The target is a type I restriction modification DNA specificity domain-containing protein.

Target sequence: MWTKFEDVFEITMGQSPSGTDINHTDGLEFHQGKLFFGSLTLRHSQIFTDKPTKIAPANSLIMCVRAPVGDVNIIDREICIGRGLCALNPLGGISTNFMFFWVNYFKDIFEAQATGSTFTAISGEIIRNQSIPLPPLKEQQRILNHIQQIYGMLDGIVGEL

Starting binder sequence: MSKLEKKVLKRALKNAFFGLMELVADGKASPEVLEGSYNFYKEVYEAVMNGDLEKADEIAKKEDSELYKRVKEKVEAEARQ

Predicted starting complex, target first:
């Protein structure tokens, strides 16, 4: 079934707090870009804000909207997201882990649509209107374990080569 | 294996994975397709982890020789730029 990102994700475009509202001690964890991306899950930044601007819910995908456009990670906690990121929070019981692999498929598509030779970026409009073919929820559950295992082996191969 | 040959292998394996994701999207990822893909990646993974890179390369080429050929051509063309 074909649908749009805006129909399967709650999409939040990032907005950086003022530099004076950012600290290393207390508040909501803040991420500007991909610095703390892991292979799957976002690492802790040890950077915080006491005046959060845009907040990504736990169990969202975090995607780069500036170079490297389309890179994604999963968060297991609420964070504040800056201008280099957006949050894709799956709706309707859709698995975040399943959508992680799907959004990676769109990386090249999003990267090709990024504008600006000096500041490569994609707009929320492009993201919201992106068509996505989505299997039924029950099928997603059935195939997710295989996909995770295959991706893990591929990642290991690439890292070893 | 040369740096160029490793690049071909990596890209071929990544392209094969995206092909699987297209089947998933189209509702064509049957249990047989998923099991076949799993076994393919497992064989390549074991060969790589045992240091037998030529074996890994032959497995990837045999799995889809047309894909492998197209990837090799693209990688080699990029290296000349």
């Amino acid at each position: 079934m074909w649908t749009k990102f805006e129909d399967v994700f709650e999409i939040t475009m990032g907005q950086s707090p003022s530099g004076t509202d950012i600290n290393h001690t207390d508040g909501l964890e803040f991420h500007q870009g991909k610095l703390f991306f892991g292979s799957l899950t976002l690492r802790h930044s040890q950077i915080f804000t006491d005046k959060p601007t845009k907040i990504a819910p736990a169990n969202s995908l975090i995607m780069c909207v500036r170079a490297p456009v389309g890179d994604v990670n999963i968060i297991d906690r609420e964070i504040c997201i800056g201008r280099g990121l957006c949050a894709l929070n799956p709706l309707g019981g859709i698995s975040t882990n399943f959508m992680f692999f799907w959004v990676n498929y769109f990386k090249d598509i999003f990267e090709a649509q990024a504008t600006g030779s000096t500041f490569t970026a994609i707009s929320g409009e492009i993201i919201r209107n992106q068509s996505i073919p989505l299997p039924p929820l029950k099928e997603q559950q059935r195939i997710l374990n295989h996909i995770q295992q295959i991706y893990g082996m591929l990642d290991g191969i690439v890292g070893e080569l | 294996m040369s740096k160029l040959e490793k690049k071909v292998l990596k890209r071929a394996l990544k392209n094969a994975f995206f092909g699987l994701m297209e089947l998933v999207a189209d509702g064509k990822a049957s249990p047989e397709v998923l099991e076949g893909s799993y076994n393919f990646y497992k064989e390549v993974y074991e060969a790589v982890m045992n240091g037998d890179l030529e074996k890994a390369d032959e497995i990837a080429k045999k799995e889809d020789s047309e894909l492998y050929k197209r990837v090799k051509e693209k990688v080699e063309a990029e290296a000349r730029q």

All structures and effects on binding described here are computed predictions, with no experiment to confirm them.

Problem: The starting design, as the current lead, receives L53V in helix 3. What happens to predicted affinity?

Solution: It is far lower. The binder's Leu53 rests against the target's Leu161, and with valine there is no reliable model of the complex. The shorter side chain may fail to reach its partner.

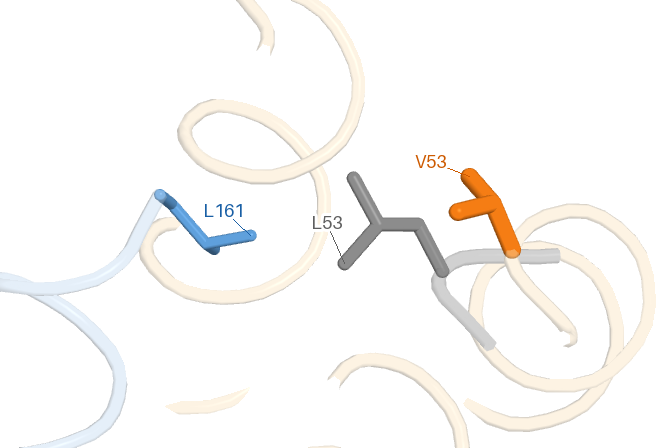
L53V overlaid on the lead's pose near target Leu161, with the old side chain gray, the new one orange and the target residue blue. These views use one predicted model apiece and draw its polar contacts as dashes; the text counts only contacts that most of the models share.

Problem: How does K10V, in helix 1, compare with the current lead?

Solution: Predicted affinity is much lower. The binder's Lys10 lies against target Val158 and Leu161, while the mutant's placement is uncertain. Lysine has a long hydrocarbon stem, which probably supplies packing that compact valine cannot.

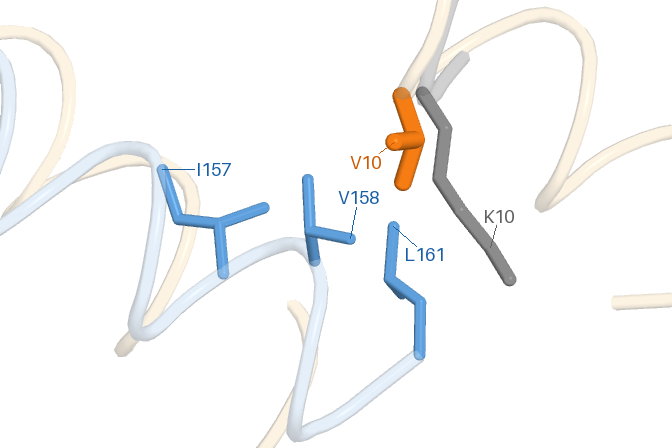
K10V superimposed on the lead, beside target Ile157, Val158 and Leu161.

Problem: A design combines L9Y and E22W in helix 1. How does it fare?

Solution: Its predicted affinity is far lower. In the lead, Leu9 touches target Leu161 and Glu22 touches target Tyr105. The larger aromatic replacements could crowd either site, but there is no dependable bound structure, and their effects cannot be separated.

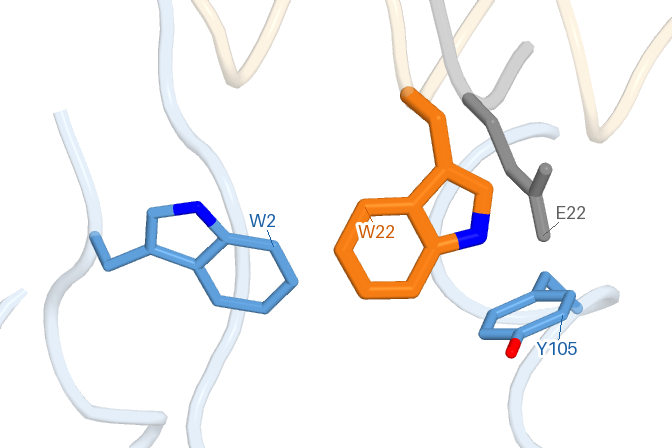
E22W with target Trp2 and Tyr105.

Problem: What follows from F17Y in helix 1 together with Y38P in helix 2?

Solution: Predicted affinity falls steeply, and the binding geometry becomes unclear. Binder Phe17 sits among target Ile147, Ile150, Tyr151 and Leu154, while binder Tyr38 covers target Gln149, Ile150 and Met153. A hydroxyl may be costly to bury at position 17, and proline may distort helix 2. Either could account for the loss.

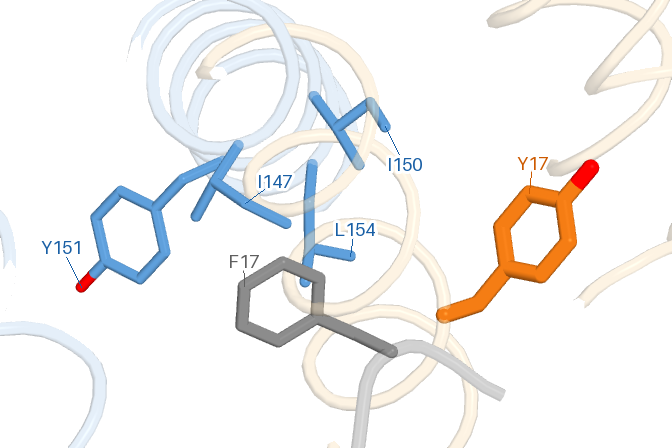
F17Y laid over the lead, among target Ile147, Ile150, Tyr151 and Leu154.

Problem: What is the effect of pairing E35S in helix 2 with L53I in helix 3?

Solution: The pair gives much lower predicted affinity and no trustworthy placement. The lead's Glu35 only grazes target His146, and its Leu53 meets target Leu161. Isoleucine branches close to the backbone, as valine does, so leucine's shape may matter, although the serine could also be responsible.

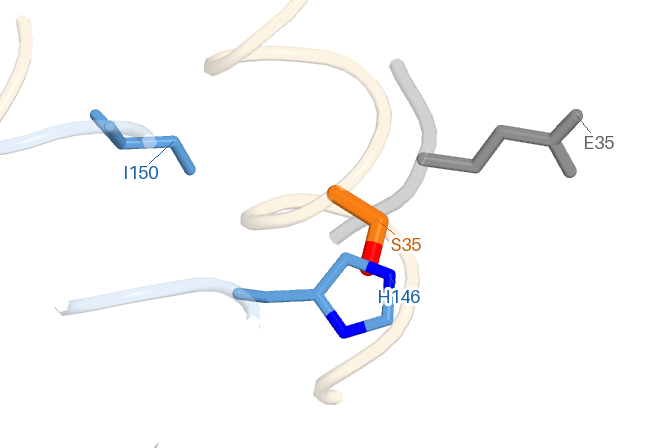
E35S on the lead's pose, near target His146 and Ile150.

Problem: Does V24R, in helix 1, raise or lower predicted affinity?

Solution: It lowers it greatly. Binder Val24 makes a nonpolar contact with target Ile143, and the arginine design cannot be positioned with confidence. A long, charged side chain is probably hard to accommodate against this hydrophobic surface.

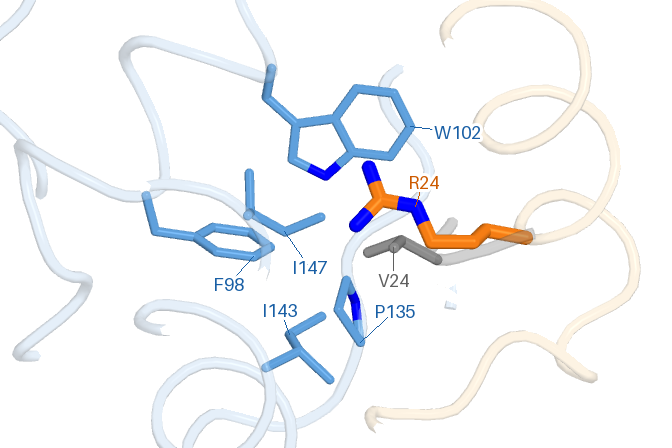
V24R overlaid on the lead, with target Phe98, Trp102, Pro135, Ile143 and Ile147.

Problem: How does a design with L20F in helix 1 and V44M in helix 2 perform?

Solution: Predicted affinity is far lower. Binder Leu20 and Val44 fit against target Ile147 and Ile157, respectively. Both replacements are hydrophobic but larger, so crowding is plausible, though the model is too uncertain to show their contacts.

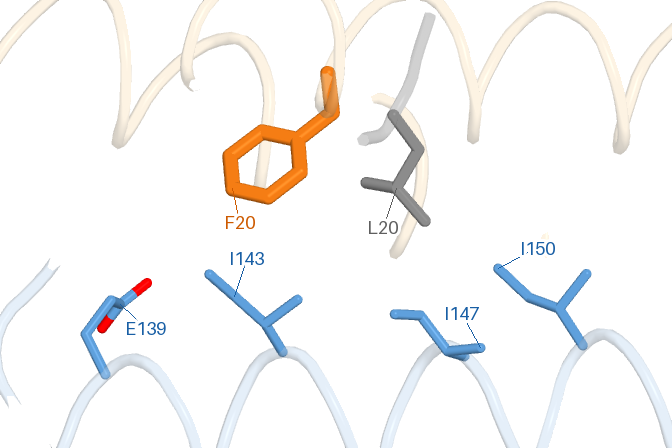
L20F with target Glu139, Ile143, Ile147 and Ile150.

Problem: Suppose E22W is paired with A25M, also in helix 1. What is the result?

Solution: The result is much lower predicted affinity, without a well-defined complex. The lead's Glu22 leans on target Tyr105, and its small Ala25 tucks against target Trp102 and Pro133. Added bulk may hold the helix away. Both designs containing E22W fare poorly, but neither isolates it.

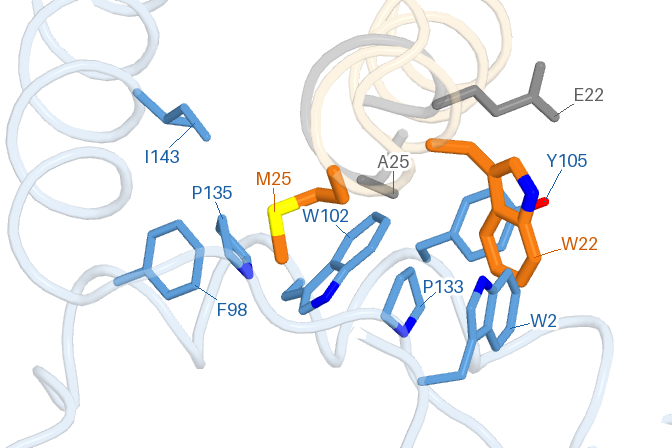
A25M and E22W amid target residues including Trp2, Trp102, Tyr105 and Pro133.

Problem: What does E35G do on its own in helix 2?

Solution: It makes predicted affinity far lower and leaves the bound position unresolved. The glancing contact between binder Glu35 and target His146 does not explain so large an effect. Glycine's flexibility may instead weaken the helix.

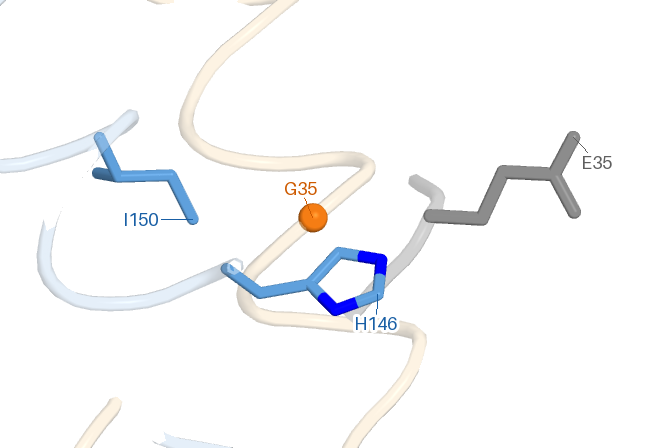
E35G superimposed on the lead, beside target His146 and Ile150.

Problem: Where does a design with K14M in helix 1 and L53E in helix 3 stand?

Solution: It stands far below the current lead in predicted affinity, with no reliable new contacts to inspect. Binder Lys14 lies along target Leu154 and Val158, and binder Leu53 against target Leu161. A charge at position 53 probably suits that nonpolar partner poorly, but the share due to K14M is unknown.

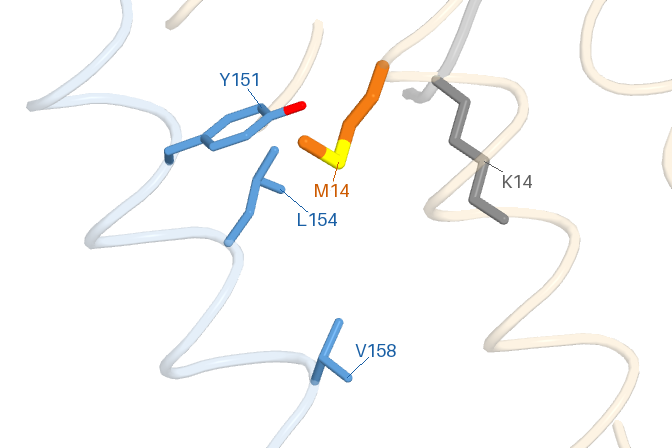
K14M with target Tyr151, Leu154 and Val158.

Problem: How do E22M in helix 1 and Y38N in helix 2 affect the design?

Solution: Predicted affinity is about unchanged, so the starting design remains the current lead. Binder residue 22 trades target Tyr105 for Trp2 and Pro133. Binder Asn38 keeps the contact with target Ile150, loses Met153 and hydrogen bonds to Gln149. A backbone hydrogen bond also forms between binder Ala25 and target Met1. These gains and losses may cancel.

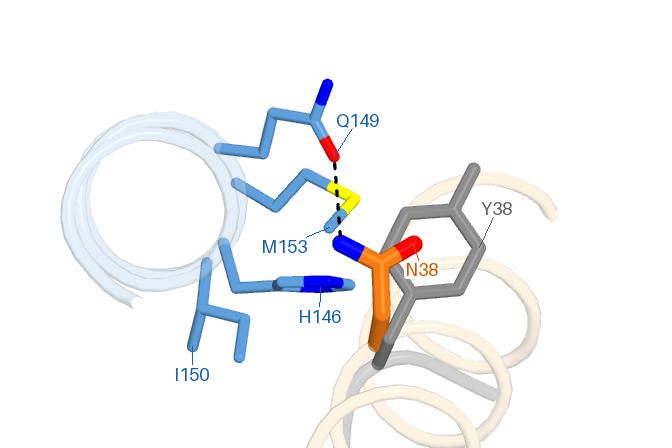
Y38N with target His146, Gln149, Ile150 and Met153.

Problem: What happens when helix 1 receives F18K?

Solution: Predicted affinity is higher, and this design becomes the current lead. Where binder Phe18 rests on target Tyr105, Lys18 forms a salt bridge with target Asp108. Binder Val24 and Pro31 also gain contacts with target Trp102 and Arg142, respectively. Pairing opposite charges plausibly helps, perhaps along with better seating of the binder.

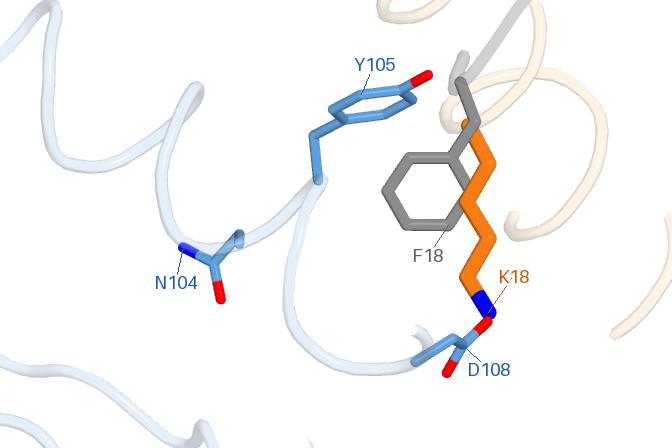
F18K with target Asn104, Tyr105 and Asp108.

Problem: With Lys18 carried forward, what comes of M21Y in helix 1 and S37V in helix 2?

Solution: Predicted affinity is much lower, and no convincing complex emerges. The lead's Met21 nestles among target Phe101, Trp102, Tyr105 and Ile147, whereas its Ser37 just brushes target Ile150. A rigid ring may not fit where flexible methionine does, though valine's modest helix preference could also contribute.

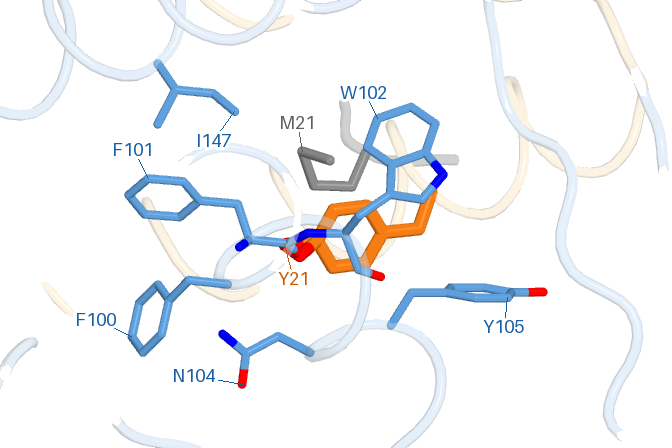
M21Y among target residues including Phe101, Trp102, Tyr105 and Ile147.

Problem: How does the current lead respond to E22D in helix 1 and S65P in helix 4?

Solution: Predicted affinity rises, and both mutations are carried forward. Like the glutamate it replaces, binder Asp22 lies against target Tyr105, but it adds a hydrogen bond to that residue. Binder position 65 has no persistent target contact before or after. The shorter acid may be better positioned, although the design does not separate the two mutations.

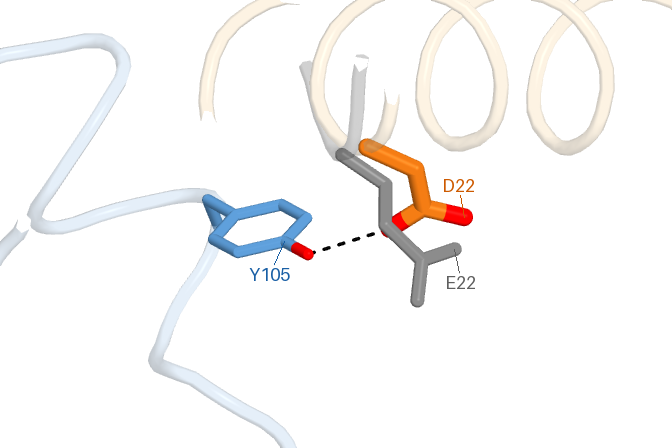
E22D beside target Tyr105.

Problem: What is expected of F17I in helix 1 combined with Y38L in helix 2?

Solution: Predicted affinity is far lower, and the binder's placement is in doubt. The lead's Phe17 spans target Phe101, Ile147, Ile150, Tyr151 and Leu154, and its Tyr38 meets target Gln149, Ile150 and Met153. Isoleucine may underfill the phenylalanine site. The tolerance of Y38N alongside E22M casts suspicion on F17I without clearing Y38L.

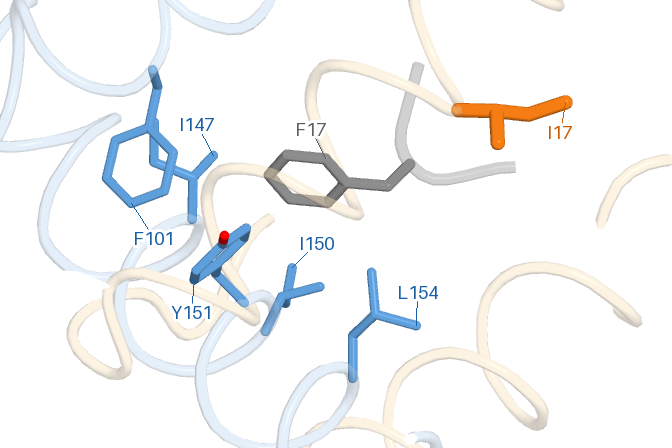
F17I laid over the lead, among target Phe101, Ile147, Ile150, Tyr151 and Leu154.

Problem: A design adds P31D in helix 2 and R70E in helix 4. How does it compare?

Solution: Its predicted affinity is higher, making it the current lead. The binder's Pro31 simply touches target Arg142, whereas Asp31 forms a salt bridge with it. Binder Tyr45 also picks up target Gly156. Neither residue at binder position 70 holds a target contact, so the salt bridge is the likelier cause, though R70E may act indirectly.

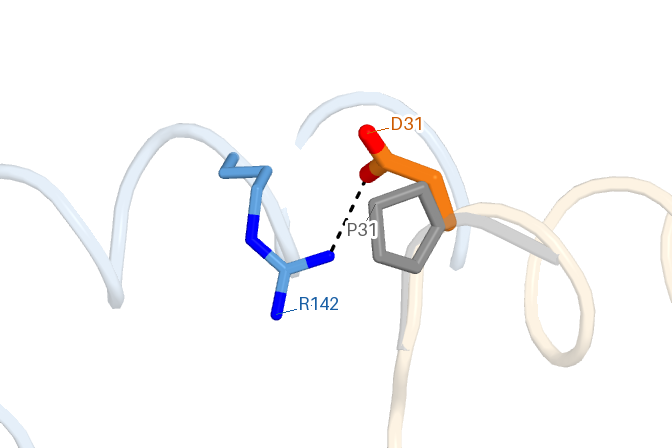
P31D beside target Arg142.

Problem: What do D22M and A25K, both in helix 1, do to predicted affinity?

Solution: They lower it, and neither is kept. Binder Met22 lacks aspartate's hydrogen bond and packing with target Tyr105 and finds no lasting partner. Binder residue 25 shifts from target Trp102 to Phe106. Elsewhere, binder Met21 gains target Ile147, while binder Leu34 loses target Ile143. The lost interactions seem to outweigh the new ones, but neither mutation can be blamed alone.

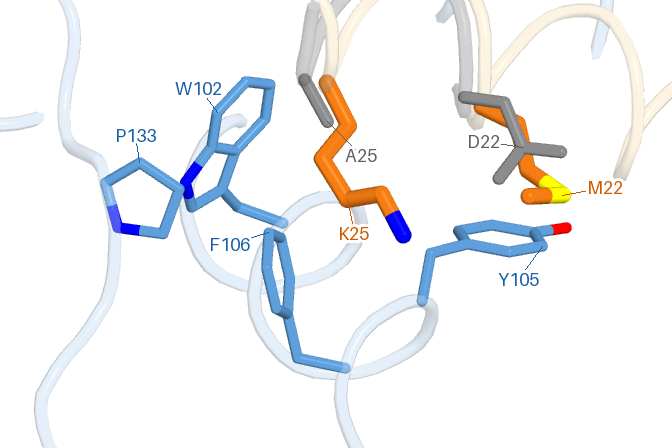
A25K and D22M with target Trp102, Tyr105, Phe106 and Pro133.

The best design overall carries F18K, E22D, P31D, S65P and R70E. Its predicted affinity is far higher than that of the starting design, and its interface is modeled with confidence.

Final binder sequence: MSKLEKKVLKRALKNAFKGLMDLVADGKASDEVLEGSYNFYKEVYEAVMNGDLEKADEIAKKEDPELYKEVKEKVEAEARQ

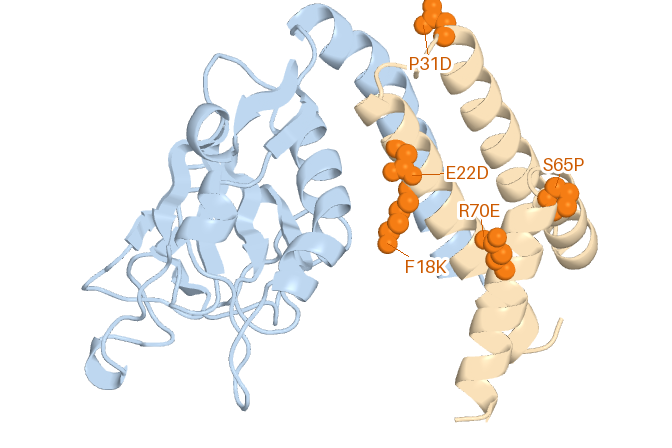
The whole final complex, with the target pale blue, the binder pale orange and side chains that differ from the start as orange spheres.

Against this target, the predictions favor a closely fitted nonpolar face along the stretch from target Ile143 to Leu161. On the binder, aromatic Phe17 and Tyr41 cover the middle, while Leu13, Val44 and Tyr45 meet target Ile157. The binder's Leu9, Val48, Leu53 and long Lys10 gather around target Leu161. At the other end, its flexible Met21 and small Val24 and Ala25 fit against target Trp102. Binder position 38 accepts tyrosine or, at least alongside E22M, asparagine.

Around that face, the favored designs match polar side chains to nearby partners: binder Asp22 to target Tyr105, and binder Asp31 to target Arg142. Lysine is preferred to phenylalanine at binder position 18, although the salt bridge it first makes with target Asp108 is not among the final design's contacts. The binder's Pro65 and Glu70 have no demonstrated benefit of their own.

The predictions argue against valine at binder positions 10 and 53, arginine at 24 and glycine at 35. More tentatively, since the evidence comes from paired mutations, they disfavor replacing binder Phe17, putting tryptophan at 22 or proline at 38, and enlarging the nonpolar side chains that already fit the target.